Researcher: The target is the FeoA domain protein from Clostridium baratii: MELINLKPGEHGIIDSIKGDSKLTKRLLALGCIEGTEIIMKMAAPLGDPLIINFRGFDLAIRKKDAKNIILLA

The starting nanobody, numbered sequentially along its chain, is: QVQLQESGGGLVQAGDSLRLSCAASGRTFSDLTMGWFRQAPGKEREFVAASSDYTKYADSVKGRFTISRNNAKNTVYLQMNSLKPEDTAVYYCVAQDSSMIYIKGGSLPDTYWGQGTQVTVSS

This is the structural model for those sequences.
């Protein structure tokens, strides 16, 4: 399932990250990789970006990029 | 650091159309989610429409309002068709930083609000 399908407060574990190497490198530099547990926290007032938490850090991420984050079923 | 210049408000009759514009400066426009909120007298601000990589509308305006953007002009538009008296409100242009950034302490990304433009729809 995709990260964007989580409701606020729900969590999952990253199965894979699709997309180009630039997105993957940026996420890796932030410590957001396969096997990482993430929590969907909220959307910004206009609905984009999303705020997710992993390892205690909050990250703002655009919905188009978040659609590339696949969670374990 | 984001400056927003709204225009296009006014007084119209029910059934008329009106187009709002909002020019943004001070940041790379493609990094901004642009949109509108509105506030009628005595009511809370309410979401109207947003434009990012996707578009989103409040249920009350779907099918009547269309948001669009011209990235070359750093401008977002709200086309308002089939206006009703209940659309009367101050319309605020809103810009939301959509950059992928670490946010410490539970803060939200920066959000910028215009001064508002009045839309009045008479019956």

Modeller: All structures and binding outcomes here are computed predictions, and none is an experimental measurement.

Researcher: What does I103V do in the binder's CDR3?

Modeller: I103 rests against target I51, D58 and A60, with a backbone hydrogen bond to D58. The variant comes out level in the prediction, so the starting design remains the parent. Valine loses A60 but keeps the rest, and new packing by binder Y102 and L108 may compensate.

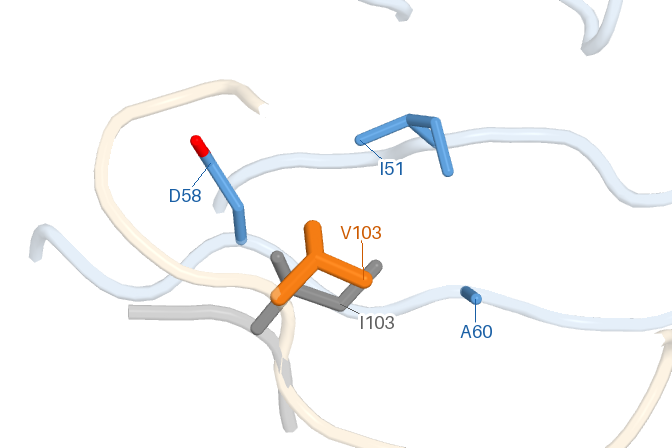
I103V beside target I51, D58 and A60, with the old side chain gray, the new one orange and target residues blue. In every panel, a dashed line is a polar contact in that particular model; only those that persist from model to model count as bonds in the text.

Researcher: And S98V, in the same loop?

Modeller: S98 lies against target R62. The prediction puts this variant behind the parent. Valine adds contacts with target D48 and P49, but a branched, nonpolar group may fit poorly between charged residues.

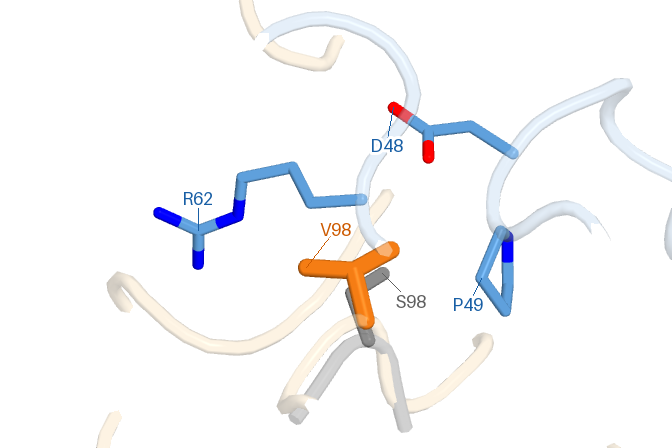
S98V with target D48, P49 and R62.

Researcher: How does I101Q fare?

Modeller: Binder I101 makes a backbone hydrogen bond with target A60. Glutamine comes out ahead in the prediction, and this variant becomes the parent. The same bond persists, so the contacts don't explain the gain. A polar side chain may simply be better suited to facing solvent.

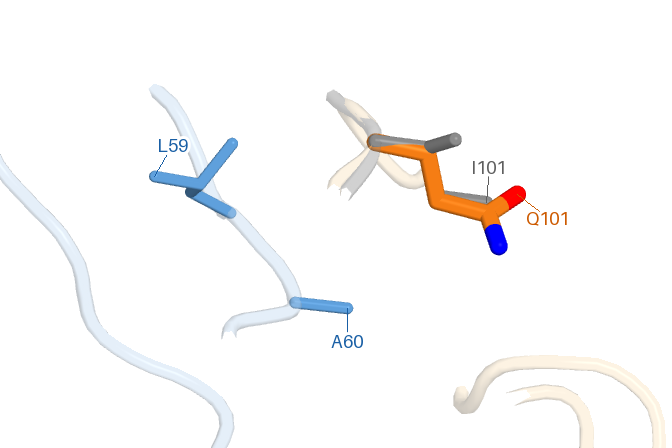
I101Q with target L59 and A60.

Researcher: What about Y102L next door?

Modeller: In the parent, Y102 touches target L30 and F57. This substitution comes out ahead and is carried forward. Leucine keeps both contacts and adds target L59, suggesting that it fits this hydrophobic patch better than the larger aromatic ring.

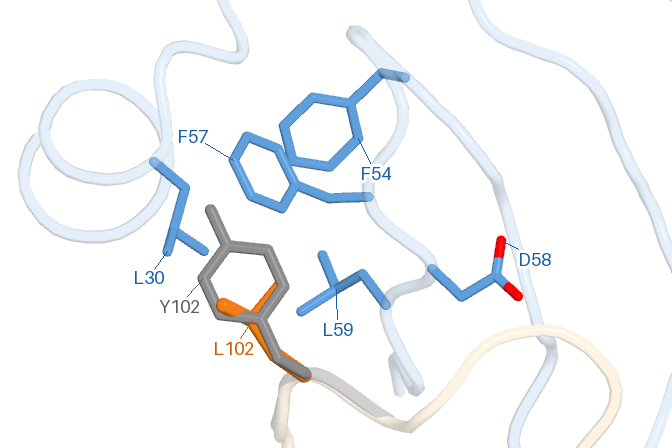
Y102L with target L30, F57 and L59 among its neighbours.

Researcher: What happens with I103V on this parent?

Modeller: Here I103 contacts target D58 and A60, still bonded to the D58 backbone. This time the variant comes out ahead, becoming the parent with all three substitutions. Valine keeps the bond and trades A60 for target I51, while several contacts shift elsewhere. Since it made no difference earlier, its benefit appears to depend on the changes at binder positions 101 and 102, though which one matters is unresolved.

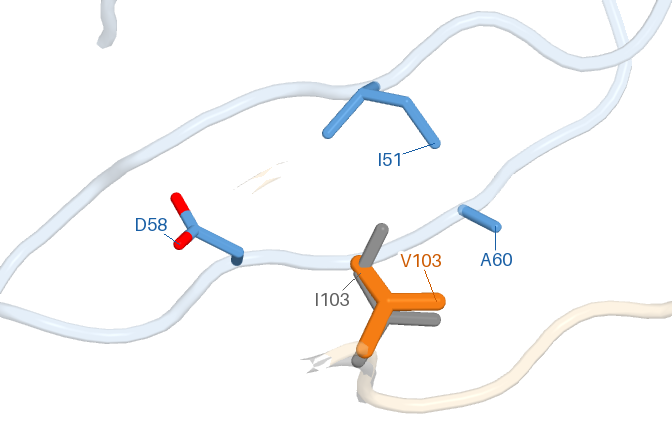
I103V with target I51, D58 and A60.

Researcher: What does K56F do in CDR2?

Modeller: K56 only grazes target P45. The prediction comes out level, and the parent stays. Phenylalanine reaches target D48 and K63, but an aromatic ring may gain little from these charged neighbours.

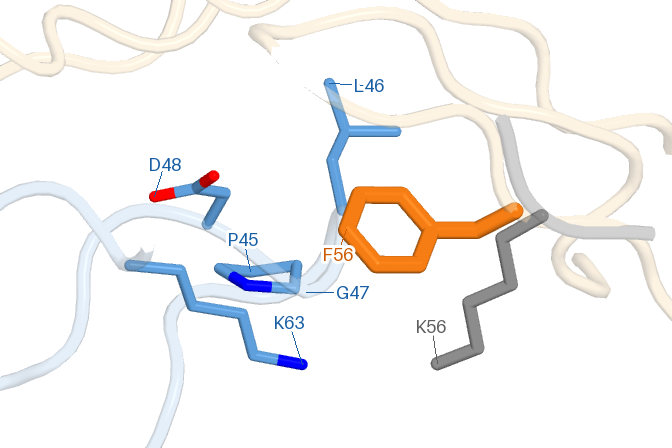
K56F with target P45, L46, G47, D48 and K63.

Researcher: And S99T in CDR3?

Modeller: S99 has only marginal contact with target A60. Neither parent nor variant comes out ahead, so serine stays. Threonine is just as peripheral, which probably explains why its extra methyl matters little.

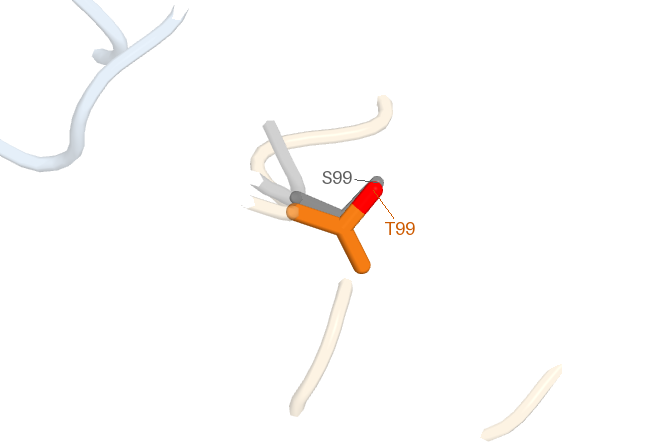
S99T, with no target residue near enough to show.

Researcher: How about S98T?

Modeller: The parent's S98 now sits against target D48 and P49. Threonine comes out behind in the prediction. It keeps P49 and hydrogen bonds to target R62, but binder G106 loses its bond to target D58. Both valine and threonine branch close to the backbone, so this position may have little room for that shape.

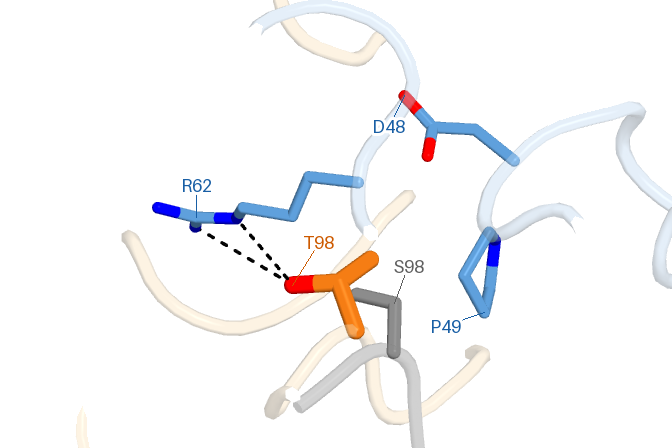
S98T with target D48, P49 and R62.

Researcher: What does S30A change in CDR1?

Modeller: S30 hydrogen bonds to target R62 through its backbone. The variant comes out even with the parent and is not kept. Alanine makes the same bond, so the serine hydroxyl seems dispensable.

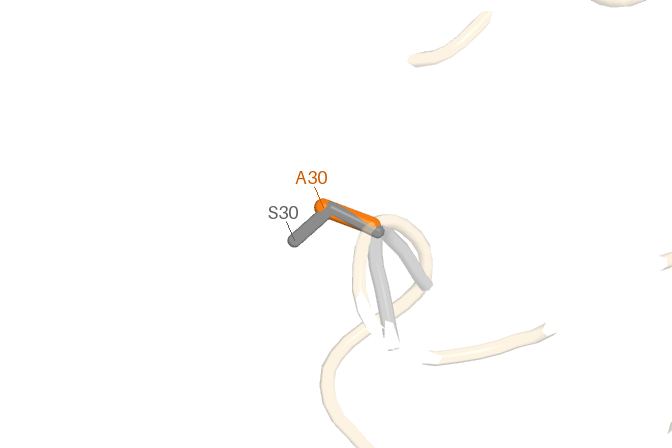
S30A, with no target residue close enough to appear.

Researcher: What about L102E?

Modeller: Binder L102 nestles against target F57 and L59. With glutamate, the design comes out behind. Of those two contacts only F57 remains, and placing a charge on this hydrophobic patch probably costs favorable interactions with water.

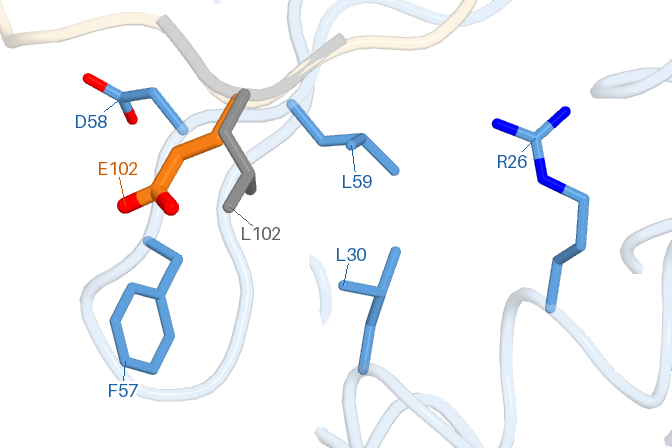
L102E with target R26, L30, F57, D58 and L59.

Researcher: And P109Y, further along CDR3?

Modeller: P109 lies against target P49 and A60. This variant comes out far behind in the prediction. Tyrosine contacts target A44, P45 and I51 instead, while binder S52 and S98 lose their packing against target D48, and binder Q96 loses target P49. The large ring may disturb how the nanobody seats itself.

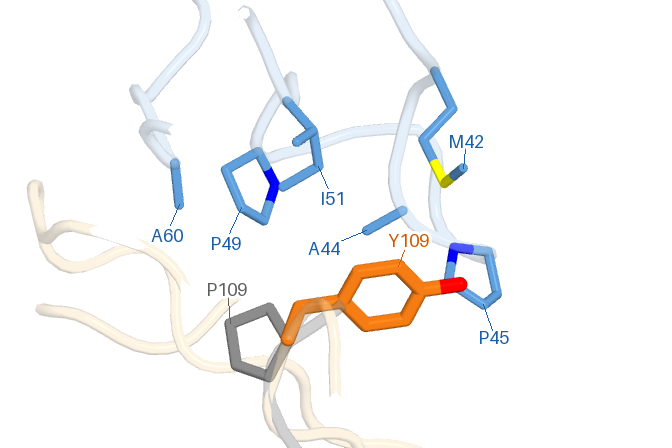
P109Y with target M42, A44, P45, P49, I51 and A60.

Researcher: How does G106L compare with the parent?

Modeller: The backbone of binder G106 hydrogen bonds to target D58. Leucine comes out behind. That bond disappears, and the new side chain merely brushes target K41. Glycine may allow a backbone turn that leucine cannot easily adopt.

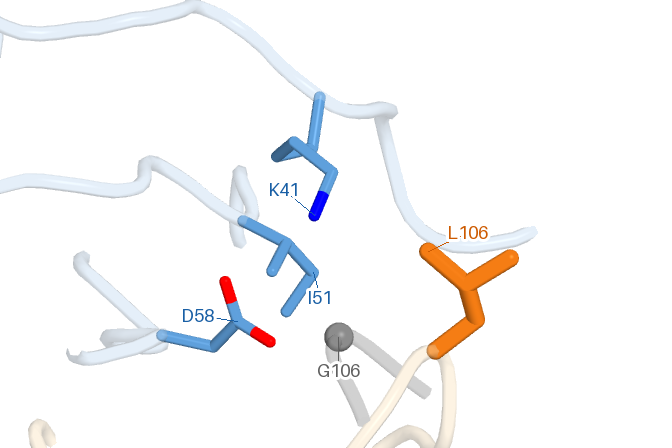
G106L with target K41, I51 and D58.

Researcher: What happens with L108Y?

Modeller: Binder L108 covers target M42, A44, P49 and I51. The two designs come out level in the prediction, so leucine stays. Tyrosine covers much the same surface, exchanging P49 for target P45, which suggests that this patch accepts either bulky side chain.

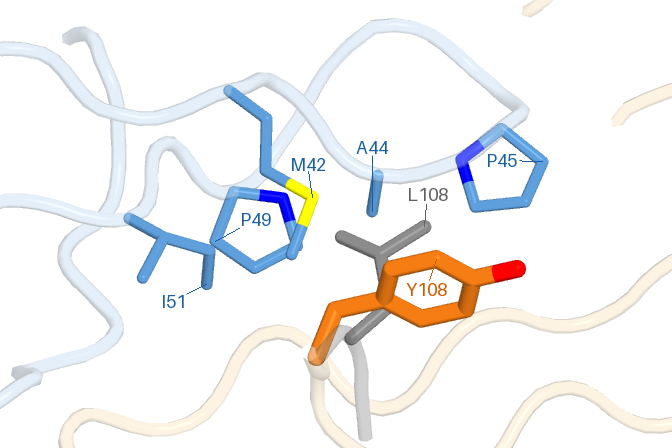
L108Y with target M42, A44, P45, P49 and I51.

Researcher: And P109L?

Modeller: The parent's proline touches target P49 and A60. Replacing it with leucine leaves the variant far behind in the prediction. Leucine keeps both contacts and adds target I51, so lost packing at this position is not the explanation. With tyrosine also faring so poorly, the likelier reason is that proline's constrained backbone shapes the loop.

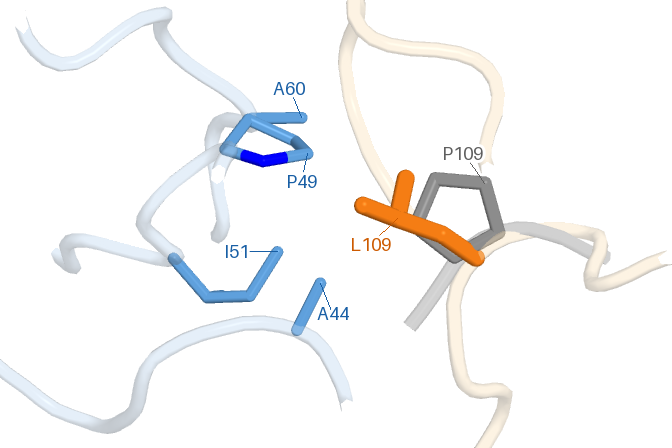
P109L with target A44, P49, I51 and A60.

Researcher: What does G35D do in CDR1?

Modeller: G35 is just within reach of target L46. The variant comes out far behind. No reliable binding arrangement is predicted, so there are no new contacts to interpret. Aspartate plausibly pushes bulk and charge into the largely hydrophobic binder pocket that receives L46.

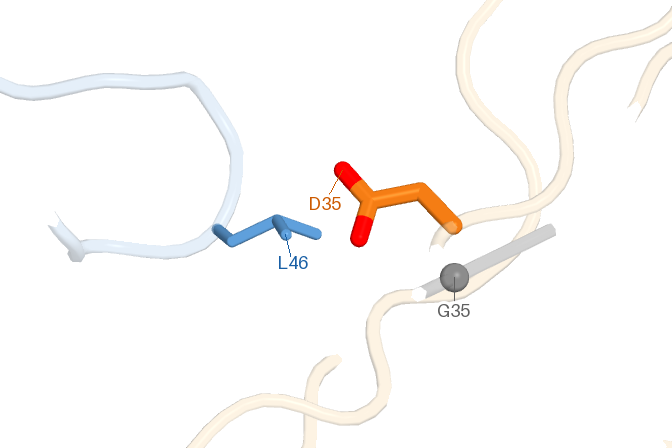
G35D with target L46.

Researcher: How about D53P in CDR2?

Modeller: D53 forms salt bridges with target R62 and K64, though it also sits near the like charge of target D48. Proline comes out behind in the prediction. It makes only faint contact with D48 and K64, both salt bridges vanish, and binder S30 and S52 lose their hydrogen bonds to the target. Those losses probably outweigh any relief from charge repulsion.

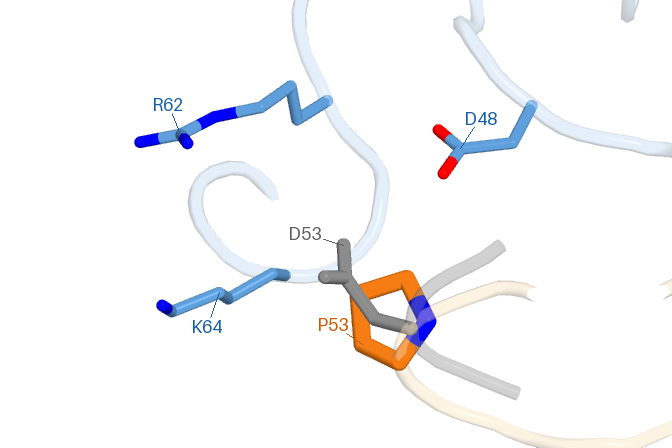
D53P with target D48, R62 and K64.

Researcher: Which design is best overall?

Modeller: The parent carrying I101Q, Y102L and I103V comes out far ahead of the start in the prediction, with a confidently modelled interface. Its sequence is: QVQLQESGGGLVQAGDSLRLSCAASGRTFSDLTMGWFRQAPGKEREFVAASSDYTKYADSVKGRFTISRNNAKNTVYLQMNSLKPEDTAVYYCVAQDSSMQLVKGGSLPDTYWGQGTQVTVSS

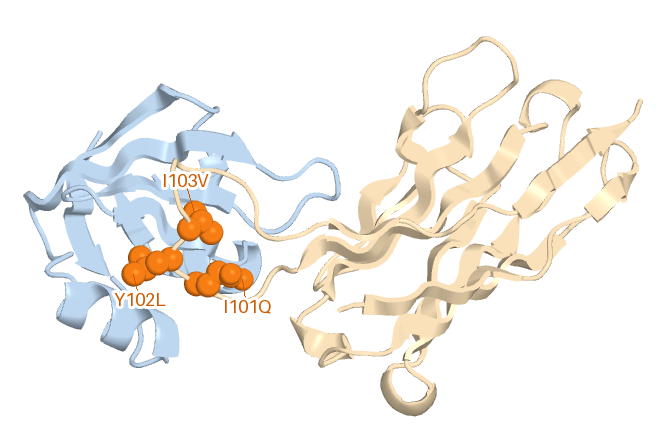
The whole complex, with the target pale blue, the binder pale orange and the side chains from I101Q, Y102L and I103V as orange spheres.

Researcher: What does this target want from a binder?

Modeller: The predictions favor a CDR3 that pairs backbone to backbone with the target strand at D58 and A60, through binder positions 103 and 101. Glutamine is preferred to isoleucine at 101, and leucine at 102 suits target F57 and L59. With those in place, the smaller valine is favored at 103. Binder M100 lies against target K22, L23, R26 and L59, while either leucine or tyrosine at 108 covers the patch around target M42 and I51.

Target L46 sits among binder T33, F37, F47, A50 and V94, although no variant probes those five. The nearby charged surface is met by polar groups: binder S52 bonds to target D48, binder D53 to target R62 and K64, and binder Y54 to target K67.

In the binder, the predictions favor keeping G35 and P109 above all, along with G106, an acidic D53 and a small S98. They disfavor a negative charge at 35 or 102 and branching at 98, and they do not reward extra contacts for their own sake.